The target is an acyl carrier protein from Micrococcales.

Target sequence: MTVDRRRILAELPLPLGPDAGELDAIRMAIALEDACGVTLPEDAIDVVHLGRSEAIESLLCTLAGGERCAAS

Starting nanobody, numbered sequentially along its chain: QVQLQESGGGLVQAGGSLRVSCAASGRRLRLYAVAWFRQAPGKEREFLAAMSIEGNTEYGDSVRGRFTISRDYAKNSVDLQLDGLRPEDTAVYYCAARLALEASTDEEDYDYWGQGTQVTVSS

Structure prediction before any mutation:
Amino acid sequence: MTVDRRRILAELPLPLGPDAGELDAIRMAIALEDACGVTLPEDAIDVVHLGRSEAIESLLCTLAGGERCAAS
Amino acid sequence: QVQLQESGGGLVQAGGSLRVSCAASGRRLRLYAVAWFRQAPGKEREFLAAMSIEGNTEYGDSVRGRFTISRDYAKNSVDLQLDGLRPEDTAVYYCAARLALEASTDEEDYDYWGQGTQVTVSS
């Protein structure tokens, strides 16, 4: 069963602003792990990987080996 | 998914000091708010100290000024320095973690717990 990642991402404060820092990435990581039931690798917890919806979708898809990616 | 294990307990004389440590595995503690609690026989678990992800600390009134919580990111651990120990500090000391930015003084808010380490303070 695939988690509805688009709905989850639409409710998050994305994209992160240009002044976003490590704490903002940690906040995003906690929200994503809670909502999606995933465990993010430590090196993905930064504003580059977690600052935009497209980046997060790509990361989640890569982590699940494609199993949890949106079907489109 | 984080697993916690306390160590450093033992027998110490009143007025002495001891450092208890909580090592985490499976996950990095930088993603968790952390706390220390203790429980003496026949008593309810008591809040001692907590640290948020941002490093903000909070202490229980009975231990303020005597106990110091700290993190060691390299060792992926959280420590509690116990100074000025008294016989009433005798208890099992537990470390706890929650996947949230803010710590809590309420034990019910913590999802991950160690097995505890015994601290015994003799007069």

Every structure and binding effect described here is predicted by computation rather than measured.

## Mutant 1

Problem: Is the Arg28→Lys/Glu54→Asp mutant expected to keep, gain or lose binding?

Solution: It is likely to keep it, so the starting design stays. In CDR1, Lys28 rests against target Glu42 as arginine did and adds a backbone hydrogen bond. In CDR2, the shorter Asp54 loses the salt bridge to target Arg27 and only grazes target Leu23. Binder Gln1 also loses its hydrogen bond to target Thr39. Gains and losses may roughly cancel.

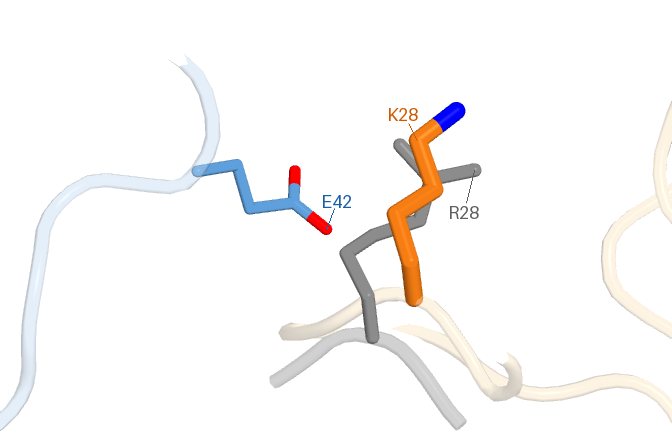
Arg28→Lys beside target Glu42, with the old side chain gray, the new one orange and target residues blue. Only one of the repeated predictions is pictured each time, with dashes for its possible hydrogen bonds; the text goes by what most predictions agree on, which may be fewer bonds.

## Mutant 2

Problem: With Arg27→Leu/Arg28→Asn/Arg30→His/Leu101→Glu, would the modelled complex be more or less stable?

Solution: Less stable, with no reliable pose. In the starting design, binder Arg27 and Arg30 form salt bridges with target Glu33 and Glu22. Stripping positive charge from CDR1 while adding a carboxylate in CDR3 probably suits this acidic surface poorly.

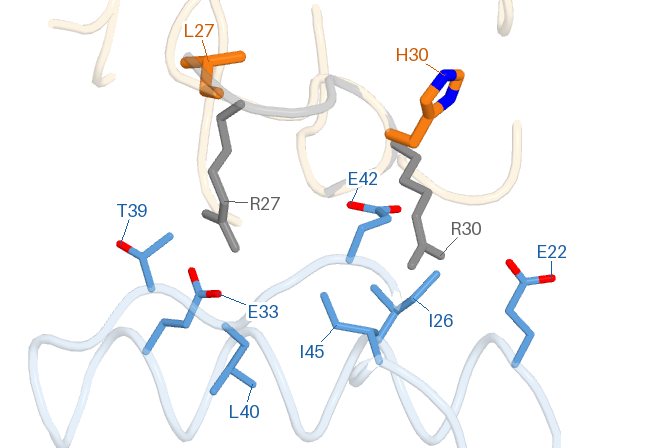
Arg27→Leu/Arg30→His laid onto the earlier pose, near target Glu22, Glu33 and Thr39.

## Mutant 3

Problem: Would Arg28→Glu/Arg30→Tyr make predicted binding worse or better?

Solution: Worse, and the binder's placement becomes uncertain. Glu28 would bring a negative charge close to target Glu42, and Tyr30 cannot replace the salt bridge to target Glu22. Either could be responsible.

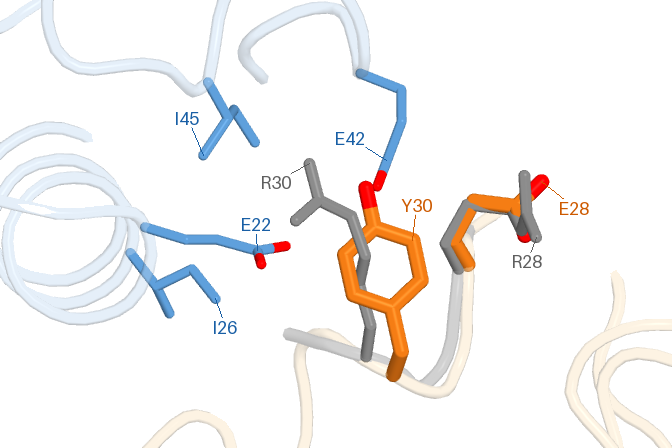
Arg28→Glu/Arg30→Tyr laid onto the earlier pose, near target Glu22 and Glu42.

## Mutant 4

Problem: Should we expect Arg28→Phe/Arg30→Glu/Leu31→Asn/Ala100→Val to keep, gain or lose binding?

Solution: It is likely to lose binding, and no dependable pose emerges. Glu30 reverses the charge that paired with target Glu22. Polar Asn31 replaces a leucine that nestled against target Ile26 and Ile45. Both are plausible costs, though neither is tested alone.

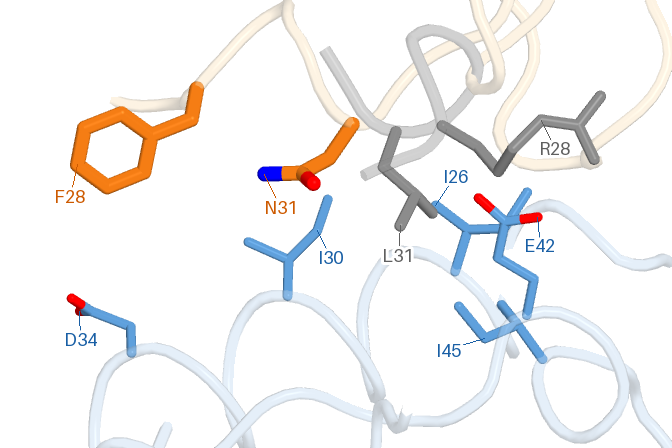
Arg28→Phe/Leu31→Asn with target Ile26, Glu42 and Ile45.

## Mutant 5

Problem: If Arg27→Val/Arg28→Gly/Leu31→Ala/Leu99→Trp went into the binder, how would predicted stability change?

Solution: The complex would be less stable, with no clear binding mode. The CDR1 mutations shrink side chains that touched target Glu33, Glu42, Ile26 and Ile45. In CDR3, tryptophan may be too bulky where Leu99 met target Ile30.

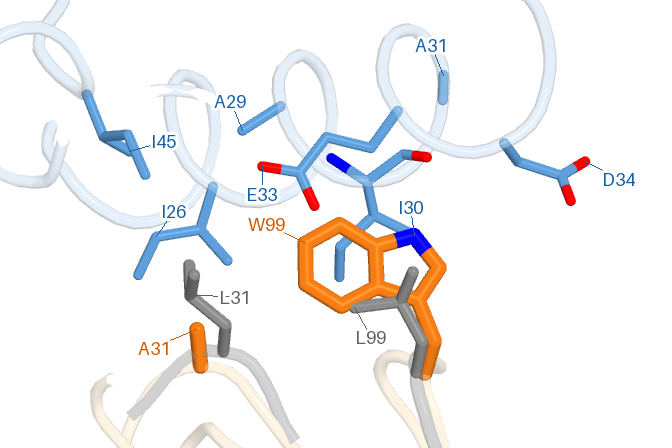
Leu31→Ala/Leu99→Trp laid onto the earlier pose, near target Ile26, Ile30 and Ile45.

## Mutant 6

Problem: Is Leu99→Asn/Leu101→Lys predicted to make this binder worse or better?

Solution: Worse, without a trustworthy pose. Both CDR3 leucines lay against Ile30 on the target's helix, and Leu101 also touched target Arg27. Replacing both may leave Ile30 poorly covered, and Lys101 could repel that arginine.

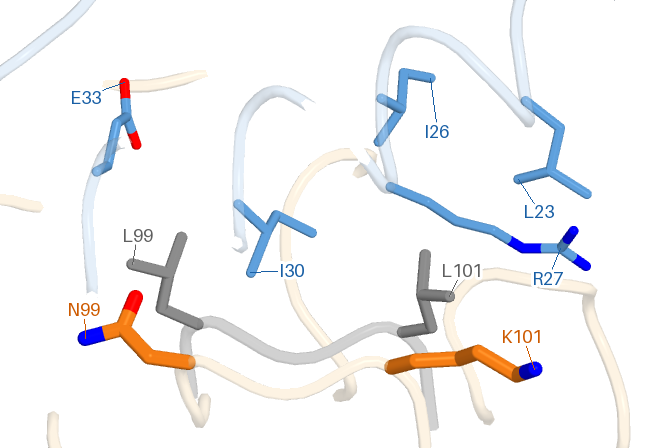
Leu99→Asn/Leu101→Lys with target Arg27 and Ile30.

## Mutant 7

Problem: Is Arg27→Phe/Arg28→Ser/Leu31→Pro/Leu99→Tyr expected to keep, gain or lose binding?

Solution: It is likely to lose binding, and its position on the target is unresolved. Phe27 cannot form the salt bridge to target Glu33. Pro31 gives up leucine's reach toward target Ile26 and Ile45 and may distort CDR1.

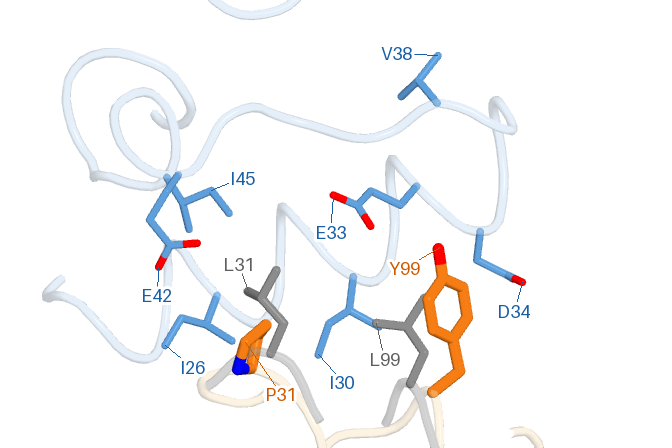
Leu31→Pro/Leu99→Tyr laid onto the earlier pose, near target Ile26, Ile30 and Ile45.

## Mutant 8

Problem: Would Arg27→Pro/Arg30→His leave the modelled complex more or less stable?

Solution: Less stable, with no convincing pose. Besides pairing with target Glu33, binder Arg27 reached a target loop, touching Thr39 and hydrogen bonding to the Leu40 backbone. Proline offers neither the length nor the donors. His30, shorter than arginine and mostly neutral, is probably a weaker partner for target Glu22.

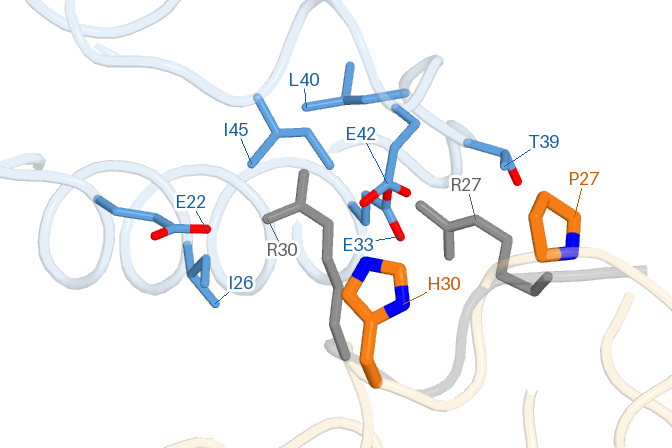
Arg27→Pro/Arg30→His laid onto the earlier pose, near target Glu22, Glu33, Thr39 and Leu40.

## Mutant 9

Problem: Would Arg30→Asn/Ile53→Trp/Leu99→Tyr/Leu101→Tyr make predicted binding worse or better?

Solution: Worse, and the docking is uncertain, so the starting design remains the best so far. Asn30 removes the charge facing target Glu22. Large aromatic rings replace the aliphatic side chains on target Ile26 and Ile30, and may crowd the helix.

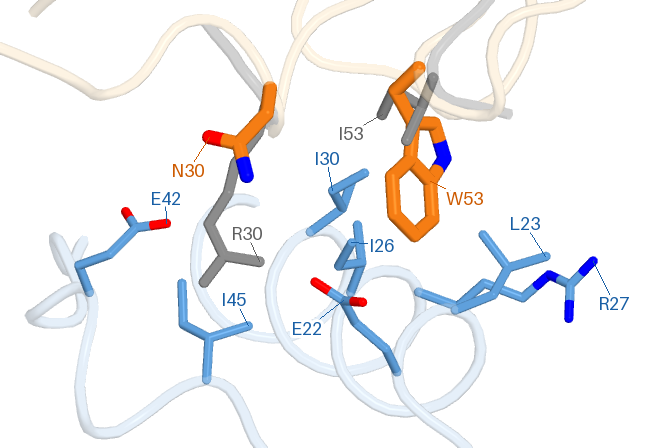
Arg30→Asn/Ile53→Trp laid onto the earlier pose, near target Glu22, Ile26 and Ile30.

## Mutant 10

Problem: Do we expect Arg28→Lys/Ala33→Ser/Glu54→Asp/Leu99→Arg to keep, gain or lose binding?

Solution: It is likely to gain binding, and all four mutations carry forward. Arg99 trades leucine's contact with target Ile30 for a salt bridge to target Glu33. Lys28 stays against target Glu42, while Asp54 touches target Leu23 without bridging to target Arg27.

Lys28 and Asp54 together were neutral in mutant 1, which points to the other two mutations. The new salt bridge is the likelier cause, but Ser33, which has no steady target contact, could help indirectly.

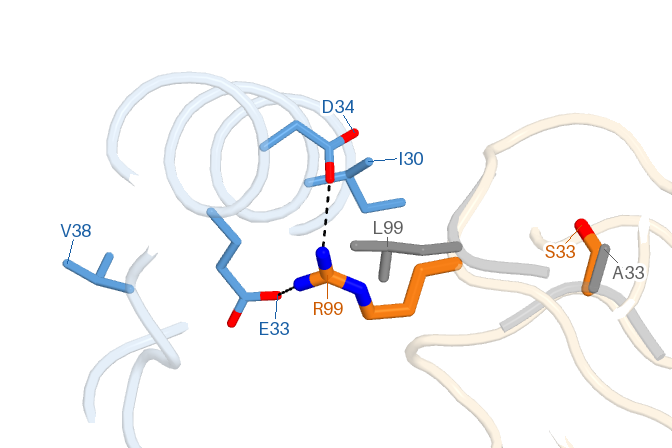
Ala33→Ser/Leu99→Arg with target Ile30, Glu33 and Asp34.

## Mutant 11

Problem: If Arg27→Glu/Leu31→Pro/Ile53→Leu/Arg99→His went into the best design so far, would the predicted complex be more or less stable?

Solution: Much less stable, with no reliable pose. Glu27 would face target Glu33 with a like charge. Pro31 and Leu53 alter the side chains covering target Ile26, and His99 replaces another salt-bridging arginine. The loss cannot be assigned to any one mutation.

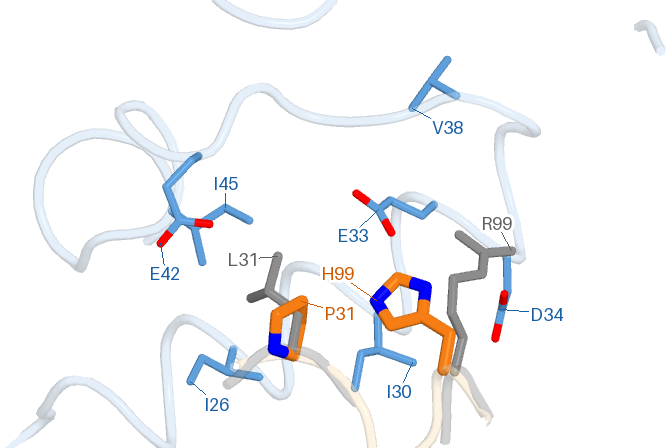
Leu31→Pro/Arg99→His laid onto the earlier pose, near target Ile26, Ile30 and Glu33.

## Mutant 12

Problem: Would Arg99→His alone make predicted binding worse or better?

Solution: Better, and this becomes the best design so far. Where arginine formed a salt bridge with target Glu33, histidine lies against target Ile30 and Glu33 and hydrogen bonds to Glu33 and Asp34. Its compact, polar ring seems to suit the border between hydrophobic and acidic surface. Elsewhere, binder Arg30 gains contact with target Ile45, and binder Leu101 leaves target Ile30. The loss in mutant 11 therefore probably came from its other mutations.

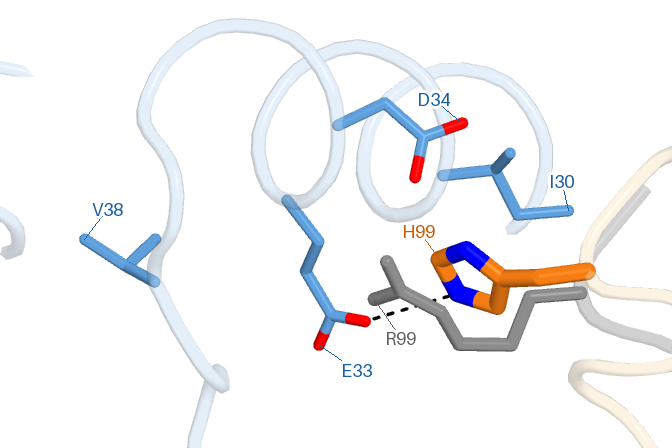
Arg99→His with target Ile30, Glu33 and Asp34.

## Mutant 13

Problem: Is the Ile53→Asp mutant expected to keep, gain or lose binding?

Solution: It is likely to lose a great deal of binding, and no credible pose remains. Ile53 in CDR2 sat against target Ile26. Aspartate removes that hydrophobic contact and would bury a charge against a nonpolar patch, a likely explanation for so large an effect from one mutation.

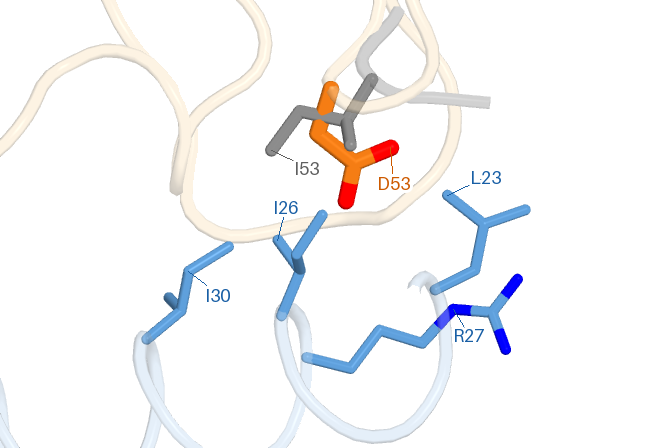
Ile53→Asp with target Leu23, Ile26, Arg27 and Ile30.

## Mutant 14

Problem: With His99→Thr/Ala100→Val, would the modelled complex be more or less stable?

Solution: Much less stable, and the binder cannot be placed with confidence. Threonine is probably too short to span target Ile30, Glu33 and Asp34 as histidine did. Valine also adds bulk where Ala100 only brushed target Ile30, so either mutation may contribute.

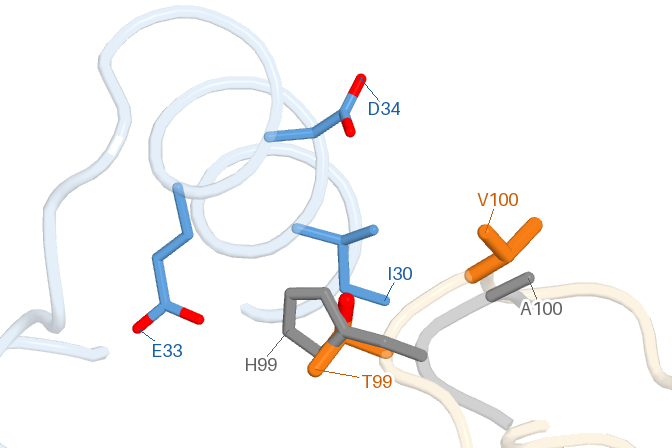
His99→Thr/Ala100→Val with target Ile30, Glu33 and Asp34.

## Mutant 15

Problem: Would Lys28→Arg/Asp54→Glu/His99→Arg/Asp111→Arg make predicted binding worse or better?

Solution: Worse, so the His99 design stays. Arg28 adds salt bridges to target Glu22 and Glu42, and Glu54 regains one with target Arg27. Arg99 touches target Ile30 and pairs with Glu33, but lacks histidine's hydrogen bond to Asp34. Arg111 makes no steady target contact.

Meanwhile, binder Arg27 loses target Glu33 and Thr39, and binder Arg30 loses its salt bridge to target Glu42. The new arginines may be competing with established ones for the same carboxylates.

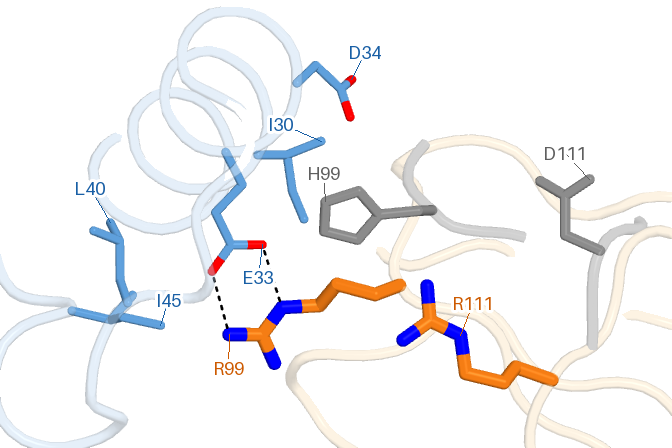
His99→Arg/Asp111→Arg with target Ile30, Glu33 and Asp34.

## Mutant 16

Problem: Is Leu101→Ser/Thr105→Val expected to keep, gain or lose binding?

Solution: It is likely to gain binding, and both CDR3 mutations are kept. Leu101 leaned on target Arg27, whereas Ser101 only skims target Arg27 and Ile30. Position 105 has no steady target contact before or after. Binder Ile53 now reaches target Ile30, perhaps because serine leaves room, but the contacts do not clearly explain the gain.

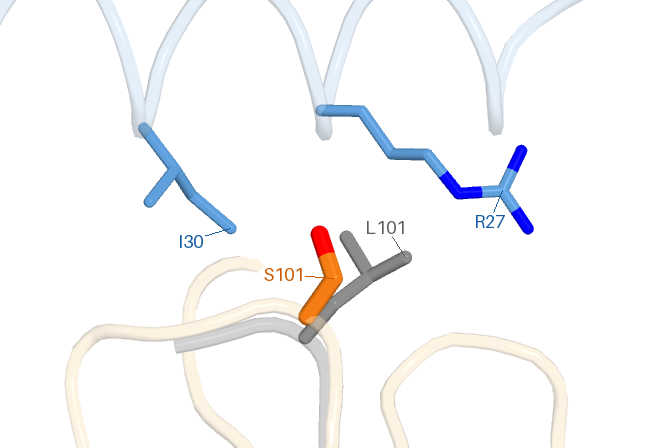
Leu101→Ser with target Arg27 and Ile30.

## The final design

Mutant 16 is the best overall, carrying Arg28→Lys/Ala33→Ser/Glu54→Asp/Leu99→His/Leu101→Ser/Thr105→Val relative to the start. It is predicted to bind far better than the starting design, although its modelled interface is only moderately certain.

Final sequence: QVQLQESGGGLVQAGGSLRVSCAASGRKLRLYSVAWFRQAPGKEREFLAAMSIDGNTEYGDSVRGRFTISRDYAKNSVDLQLDGLRPEDTAVYYCAARHASEASVDEEDYDYWGQGTQVTVSS

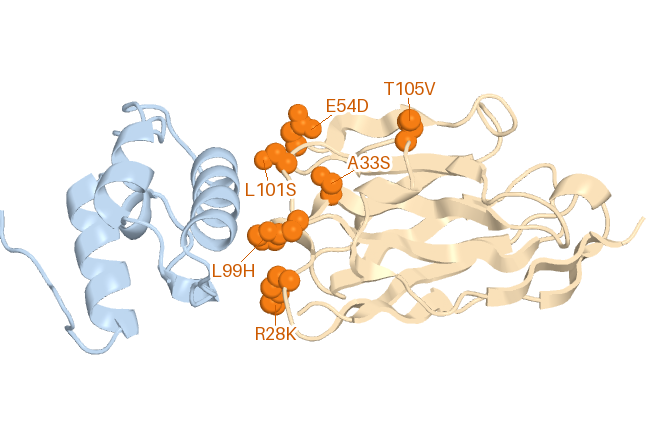
The final complex, with the target pale blue, the binder pale orange and side chains that differ from the start as orange spheres.

## What this target wants

The predictions favor hydrophobic cover for the target's nonpolar patch, with positive or hydrogen-bonding side chains at its acidic edges. Binder Ile53 covers target Leu23, Ile26 and Ile30, while binder Leu31 covers target Ile45. At position 99, histidine is favored, meeting target Ile30, Glu33 and Asp34 together.

In CDR1, the predictions favor keeping Arg27, which pairs with target Glu33 and Glu42, and Arg30, which pairs with target Glu22 and Glu42. Every mutant replacing either fared worse, though always with other changes. Position 28 accepts lysine or arginine, and position 101 can be as small as serine.

Above all, avoid aspartate at position 53. Acidic residues or proline at the CDR1 contact positions, and tryptophan or tyrosine at 53, 99 or 101, also look unfavorable, although they were tried only in combinations. Adding salt bridges is not enough to improve predicted binding, especially if existing ones are displaced.